# Side-chain changes in a nanobody designed against an AlpA family regulator

The target is a transcriptional regulator of the AlpA family.

Target sequence: MDAREIDTNEFAQEPSEQLLELPAVIKATGIKKTKIYEGIKDGTFPAPAKVGRASRWPASEVQAWVREQKNARTTAAPRERPLSYNRSVQHA

Starting nanobody, numbered sequentially rather than by an antibody scheme: QVKLEESGGGLVQAGRSLRLSCAASEHLNSFRAMGWFRQAPGKERESVAVIKVFLGETSYADSVKGRFTISRDNAKKTLYLQMNSLKPEDTAVYYCAALGRGSTEFDSWGQGTQVTVSS

The predicted pose of the binder on its target:
Amino acid sequence: MDAREIDTNEFAQEPSEQLLELPAVIKATGIKKTKIYEGIKDGTFPAPAKVGRASRWPASEVQAWVREQKNARTTAAPRERPLSYNRSVQHA
Amino acid sequence: QVKLEESGGGLVQAGRSLRLSCAASEHLNSFRAMGWFRQAPGKERESVAVIKVFLGETSYADSVKGRFTISRDNAKKTLYLQMNSLKPEDTAVYYCAALGRGSTEFDSWGQGTQVTVSS
């Protein structure tokens, strides 16, 4: 009855999300395969989804990593970027 | 094998606060999303709050918006739920859950922690 539930299926699906293969990830990030996998292992780079033997990365997460590298260079801003949150926050 | 363990539940008076923790056996960025769910006696389990772990995007059930905050600490591999202004209606077993990358549903679950809010 009550329950403006979160639509966890839509939240989980990301139906407009591009999935990138490793070469596209390397091109987008400018770092090599070994650095990517070191980051996955230590939790600083997004882990891929497995599609059969292929690894695929959500493009939005790769771009968020890239933006985080830029933000770390420019300022220790006391708050997060509004565009990131405002555009991506799901409404309940 | 992924393990999730909740803690921080208990008995608390209405209007007070609790913080729940969920310790994961692996780095949180290995999941696409994590969340808190709850089940009150005689009711179906419902979602409370969800976060896309790497992106930081959050979503909340209407009944908890403005009162509950989901967050995580990647270094500690821990997900949190800060529950403020608790109401008797928040009484439930609270579960931590994770959405694996490549999954279409939350597929890792903790065993739950009881939160009881007395009036």
């Amino acid at each position: 009855m009550d329950a403006r539930e979160i639509d966890t299926n839509e939240f989980a699906q990301e139906p407009s999300e591009q999935l990138l293969e490793l070469p596209a990830v390397i091109k987008a990030t400018g770092i090599k395969k070994t650095k990517i996998y070191e980051g996955i292992k230590d939790g600083t780079f997004p882990a891929p989804a497995k599609v059969g033997r292929a690894s695929r990365w959500p493009a939005s997460e790769v771009q968020a990593w890239v933006r985080e590298q830029k933000n770390a260079r420019t300022t220790a801003a006391p708050r997060e970027r509004p565009l990131s949150y405002n555009r991506s926050v799901q409404h309940a | 094998q992924v393990k999730l363990e909740e803690s921080g539940g208990g008995l608390v008076q209405a209007g007070r606060s609790l913080r729940l923790s969920c310790a994961a056996s692996e780095h949180l960025n290995s999941f696409r999303a994590m969340g808190w769910f709850r089940q009150a006696p005689g009711k179906e389990r419902e979602s409370v709050a969800v976060i896309k772990v790497f992106l930081g995007e959050t979503s909340y059930a209407d009944s908890v918006k403005g009162r509950f905050t989901i967050s995580r600490d990647n270094a500690k591999k821990t997900l949190y739920l800060q529950m403020n202004s608790l109401k008797p209606e928040d009484t439930a077993v609270y579960y931590c859950a994770a959405l694996g990358r490549g999954s279409t549903e939350f597929d890792s679950w903790g065993q739950g922690t009881q939160v009881t809010v007395s009036s």

All structures and outcomes here are computed, so a variant's standing reflects its predicted interface and not a measured affinity.

## 1. V50W

V50W scores below the starting design, which remains the reference. Val50, in the binder's CDR2, rests against target Ile6 and Phe11, a good match for a small hydrophobic side chain. With tryptophan, the nanobody cannot be placed reliably on the target, possibly because the indole is too large for this space.

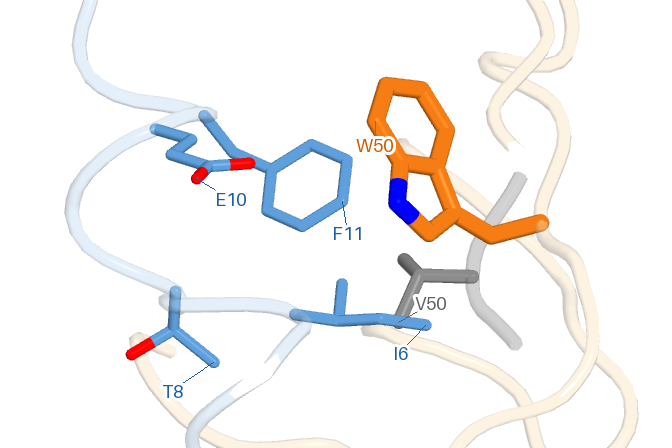
V50W beside target Ile6, Thr8, Glu10 and Phe11, with the old side chain in gray, the new one in orange and target residues in blue. In every panel, a dashed line is a polar contact in that particular model; the discussion ignores those that don't recur across predictions.

## 2. T58Q

The change T58Q scores below the reference and is dropped. Binder Thr58, in CDR2, has no persistent contact with the target, yet the glutamine variant has no dependable docked position. The contacts do not explain the decline.

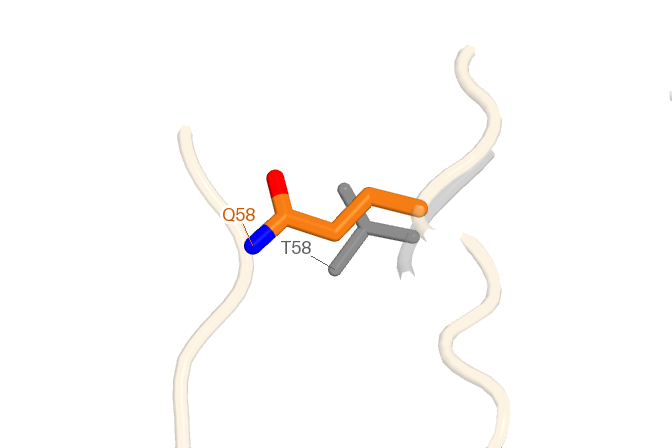
T58Q, with no target residue near enough to be drawn.

## 3. G102D

G102D scores far above the reference and takes its place. Gly102 in CDR3 makes no lasting contact, whereas Asp102 lies against target Lys50 and hydrogen-bonds to its backbone. A carboxylate is a good hydrogen-bond acceptor, and its negative charge probably suits the neighboring lysine.

The binder's CDR1 also adjusts: Asn29 trades a hydrogen bond to the backbone of target Gly43 for bonds to the backbones of Ile40 and Phe45. The gain comes even though binder His27 loses its hydrogen bond to target Lys41, and binder Asp62 its salt bridge to target Arg4.

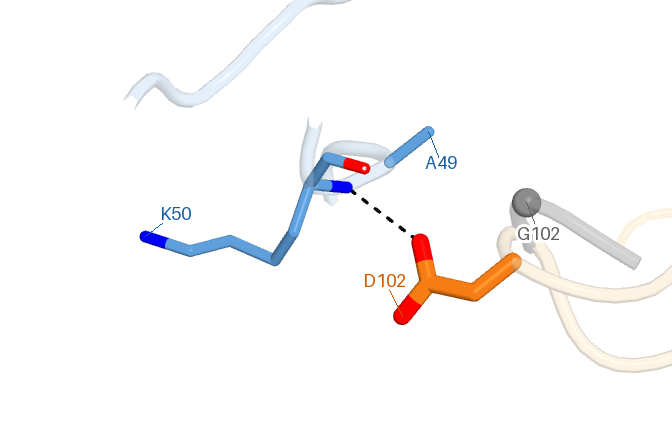
G102D with target Ala49 and Lys50.

## 4. N29A and S59W

Together, N29A and S59W score below the reference, and neither is kept. Binder Asn29 hydrogen-bonds to the target backbone at Ile40, Phe45 and Ala47, while Ala29 retains only the contact with target Gly43. In CDR2, Trp59 keeps serine's contact with target Phe11 and also reaches Thr8, and the nanobody shifts on the target. Losing the asparagine amide is a plausible cost, but its effect cannot be separated from the added bulk at position 59.

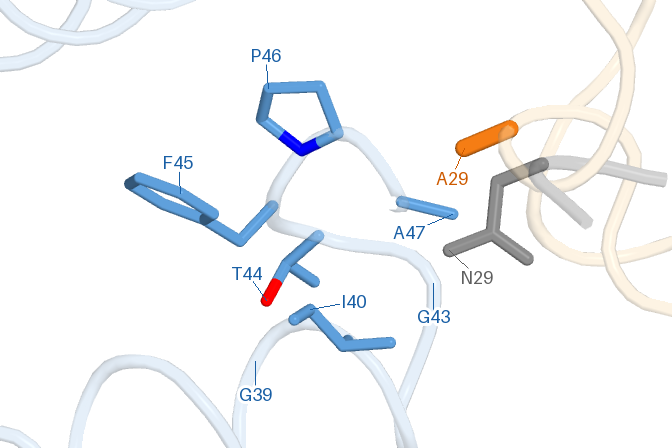
N29A with the target segment that includes Ile40, Gly43, Phe45 and Ala47.

## 5. F54R

With F54R, the design scores far below the reference, which stands. Phe54 in CDR2 sits among target Pro46, Glu61, Ala64 and Trp65, a largely nonpolar patch between a loop and a helix. Arg54 forms a salt bridge with Glu61 but gives up the rest of the patch. The nanobody moves, and its Asn29 loses hydrogen bonds to target Ile40 and Ala47. A charge pair appears to be a poor substitute for an aromatic ring here.

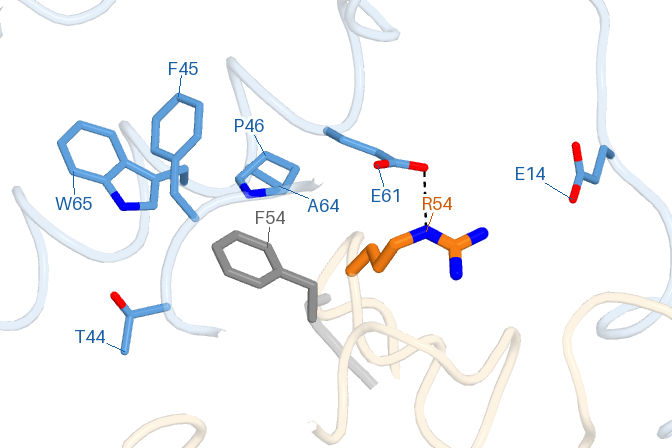
F54R among target residues including Pro46, Glu61, Ala64 and Trp65.

## 6. N29R and S59F

The variant carrying N29R and S59F scores far below the reference and is set aside. In the reference, binder Asn29 bonds to the target backbone and binder Ser59 touches target Phe11. The new complex is too uncertain for contacts to be assigned. Arginine is unlikely to reproduce the geometry of a short amide, and phenylalanine may crowd the interface, so either change could be responsible.

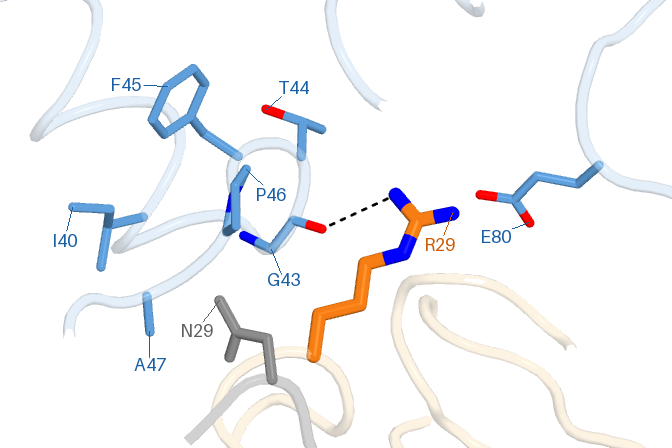
N29R near target residues including Ile40, Gly43, Phe45 and Ala47.

## 7. A33L

A33L scores about level with the reference, which is unchanged. Ala33 in CDR1 only grazes target Phe11, while leucine makes fuller contact with Phe11 and Ala12 on a target helix. Meanwhile, binder Asn29 exchanges its hydrogen bonds to target Ile40 and Phe45 for one to Gly43. Better nonpolar contact may be offset by this rearrangement.

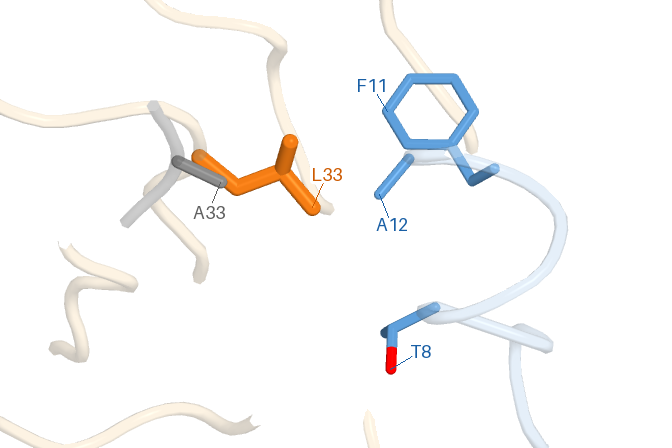
A33L with target Thr8, Phe11 and Ala12.

## 8. R32K

R32K scores above the reference and is carried forward with G102D. Arg32 in CDR1 hydrogen-bonds to the backbone of target Ala12, and Lys32 bonds to target Gln13 instead. Binder Thr104 gains a bond from its own backbone to Gln13, and binder His27 regains one to the backbone of target Lys41. Since the positive charge is conserved, the benefit may come from lysine's smaller end group letting the loops settle differently.

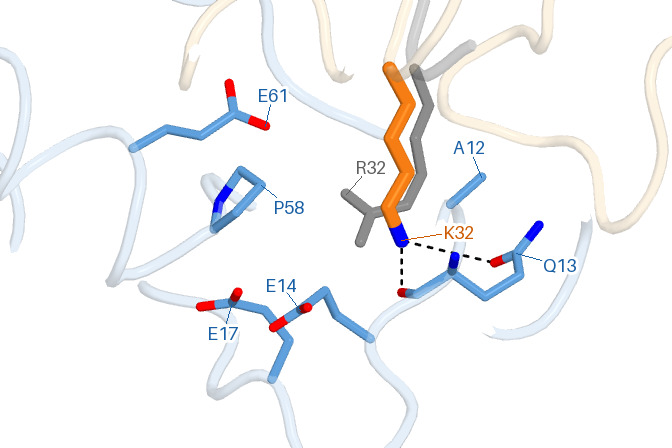
R32K with target residues including Ala12, Gln13 and Glu14.

## 9. T104V and F106L

Combining T104V and F106L in CDR3 gives a variant that scores far below the reference, so both are discarded. Val104 lacks the backbone hydrogen bond that Thr104 makes to target Gln13. Leu106 contacts target Ile6, whereas Phe106 rests on Thr8. The nanobody is displaced: its Lys32 also loses Gln13, and its Ser47 and Val50 lose Thr8. The pair seems to disturb how the binder sits along this helix, though neither change is tested alone.

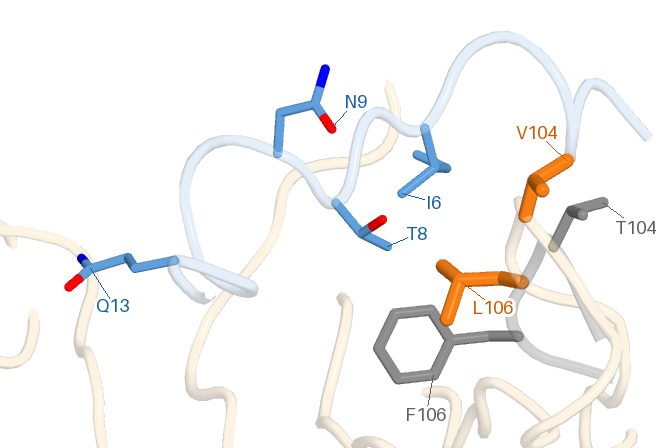
T104V and F106L with target Ile6, Thr8, Asn9 and Gln13.

## 10. N29I

N29I scores far below the reference and is not adopted. Binder Asn29 bonds to the target backbone at Ile40, Phase45 and Ala47, whereas the isoleucine variant yields no trustworthy placement. Isoleucine is similar in size, but it is branched near the main chain and its side chain cannot form hydrogen bonds. This single change shows that position 29 matters in itself, probably because the exposed target backbone needs a compact polar partner.

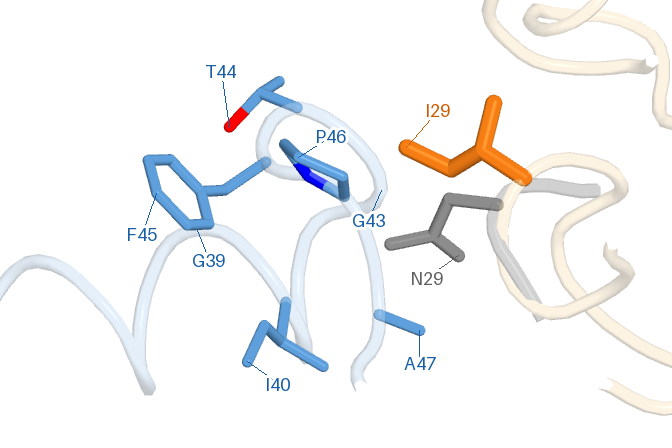
N29I beside target residues including Ile40, Gly43, Phase45 and Ala47.

## 11. S30R

The S30R variant scores above the reference and replaces it. Serine and arginine at this CDR1 position both make only glancing contact with target Ala47. Elsewhere, binder framework residue Ser47 loses contact with target Thr8. Nothing in these contacts accounts for the improvement.

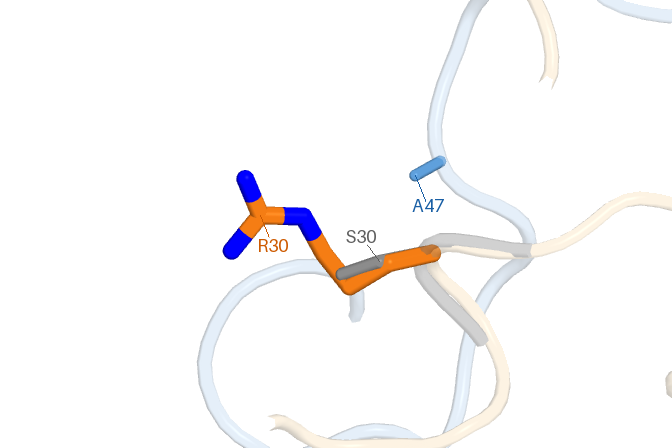
S30R with target Ala47.

## 12. A33L and F54W

Made together, A33L and F54W score above the reference, and both are carried forward. Binder Leu33 turns alanine's marginal contact into close contact with target Phe11 and Ala12. Binder Trp54 keeps phenylalanine's contacts with target Phe45, Pro46, Glu61 and Trp65, exchanges Ala64 for Thr44, and hydrogen-bonds to the Glu61 backbone. An indole plausibly suits this patch because it offers both a broad aromatic face and an NH donor.

Binder Lys32 moves its hydrogen bond from target Gln13 to the Ala12 backbone, and binder Lys52 loses its salt bridge with target Glu14. The neutral result for A33L in variant 7 points toward Trp54 as the main contributor, but that comparison uses an earlier reference, so the credit remains uncertain.

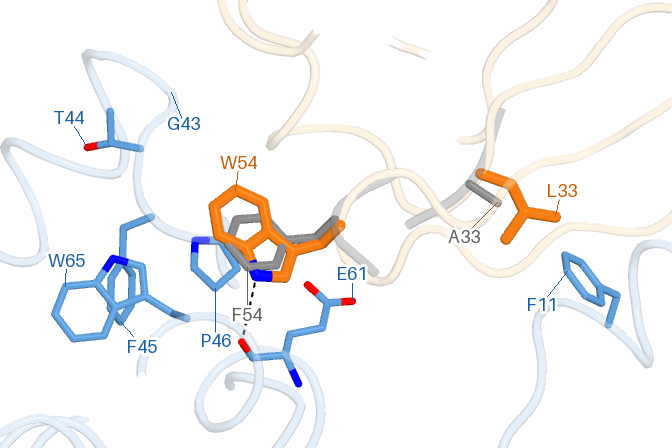
A33L and F54W with target residues including Phe11, Thr44, Pro46, Glu61 and Trp65.

## 13. T104W

T104W scores on a par with the reference and is not retained. In this background, both threonine and tryptophan merely brush target Asn9, so the larger CDR3 side chain seems to find little to engage. Binder Lys52 recovers its salt bridge with target Glu14, but binder Glu57 also approaches that glutamate, and the attraction and repulsion may cancel.

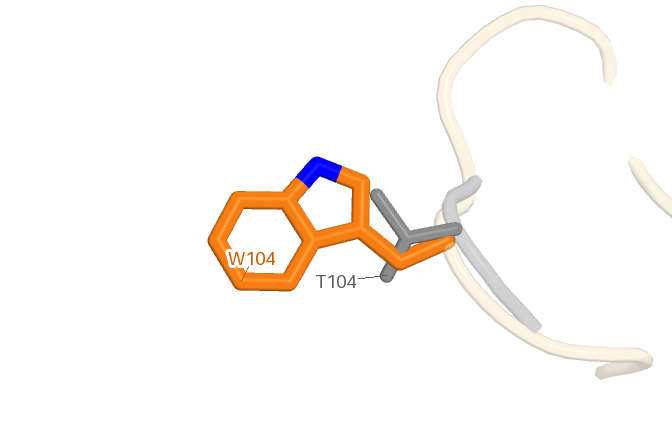
T104W, with no target residue within drawing distance.

## 14. L55Y

L55Y scores far below the reference, and leucine stays. At this CDR2 position, both side chains lie against Ser60 and Glu61 on a target helix, and the variant also restores the salt bridge between binder Lys52 and target Glu14. The contacts leave the large drop unexplained, although a long, rigid ring may be harder to accommodate than leucine.

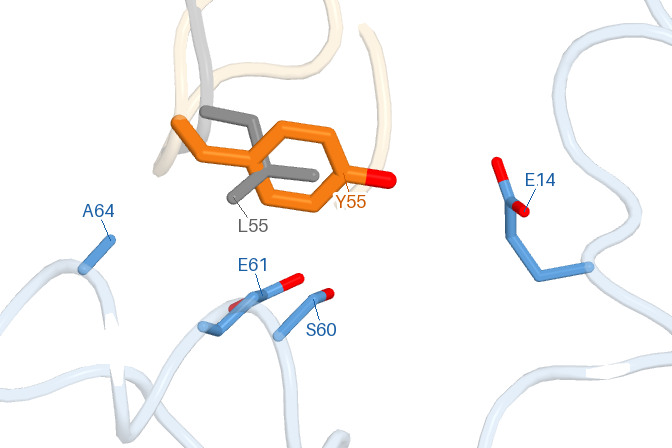
L55Y with target Glu14, Ser60, Glu61 and Ala64.

## 15. H27N and D102F

The pair H27N and D102F scores far below the reference and is dropped. Binder His27 touches target Asp42 and Gly43 and bonds to the Asp42 backbone. Asn27 keeps the Gly43 contact but bonds to the backbone of target Lys41. Binder Phe102 finds nonpolar contacts with target Leu19, Ala49 and Val51, at the price of aspartate's contact and hydrogen bond with Lys50. Variant 3 makes that loss a likely cause, but H27N may contribute too.

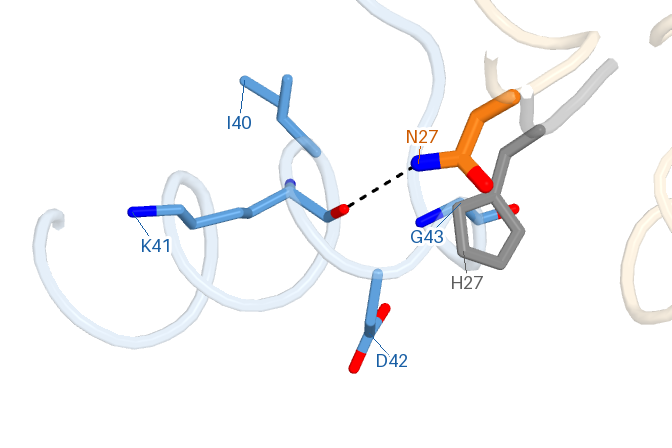
H27N with target Ile40, Lys41, Asp42 and Gly43.

## 16. L33I and L55R

With L33I and L55R, the variant scores below the reference, and neither change is kept. Binder Ile33 touches target Phe11 and Ala12, as leucine does. Binder Arg55 preserves the contacts with target Ser60 and Glu61 and adds a salt bridge to Glu14, with which binder Lys52 also pairs. Binder His27, however, loses its hydrogen bond to target Asp42. That loss, the altered branching at position 33 or the cost of partly burying a charge could outweigh the new salt bridges.

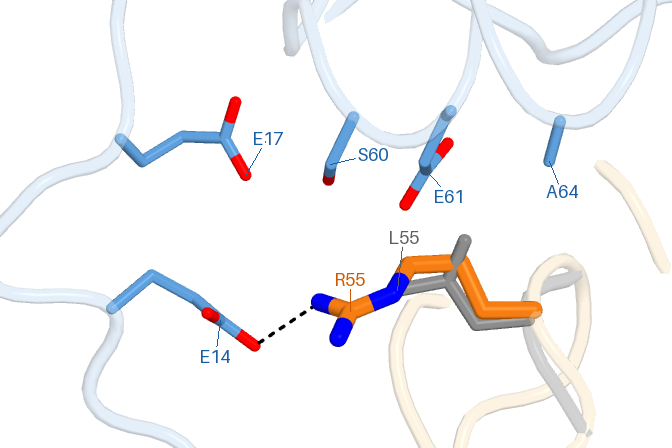
L55R with target Glu14, Glu17, Ser60, Glu61 and Ala64.

## Final design and what the predictions favor

The best design is variant 12, which carries S30R, R32K, A33L, F54W and G102D. It scores far above the starting nanobody, and its interface is predicted with confidence.

Final sequence: QVKLEESGGGLVQAGRSLRLSCAASEHLNRFKLMGWFRQAPGKERESVAVIKVWLGETSYADSVKGRFTISRDNAKKTLYLQMNSLKPEDTAVYYCAALGRDSTEFDSWGQGTQVTVSS

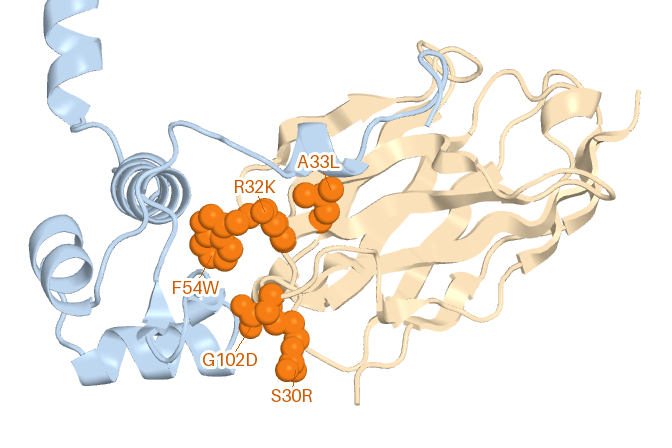
The whole final complex, with the target in pale blue, the binder in pale orange and side chains that differ from the start as orange spheres.

The predictions favor short polar side chains where the target exposes its backbone: binder Asn29 for target Ile40, Phe45 and Ala47, and binder Asp102 for target Lys50. Binder Arg101, which is never varied, also bonds to the Ala47 backbone and pairs with target Glu61.

The nonpolar surfaces call for side chains of matching size. The target patch around Pro46 and Trp65 favors an aromatic residue at binder position 54, with tryptophan in the best design. Binder Leu33 and Val50 cover the region around target Phe11, binder Leu55 meets target Ser60 and Glu61, and binder Phe106 rests on target Thr8. Lysine is preferred to arginine at binder position 32, and arginine to serine at position 30, the latter for no evident structural reason.

The predictions argue against replacing binder Asn29, putting arginine at position 54, or introducing large rings at positions 50 and 55. Aromatics at 59 and 102 and leucine at 106 are also suspect, though they appear only in paired changes. Extra salt bridges to target Glu14 or Glu61 are not enough to improve predicted binding, and appear less valuable than backbone hydrogen bonds and a close nonpolar fit.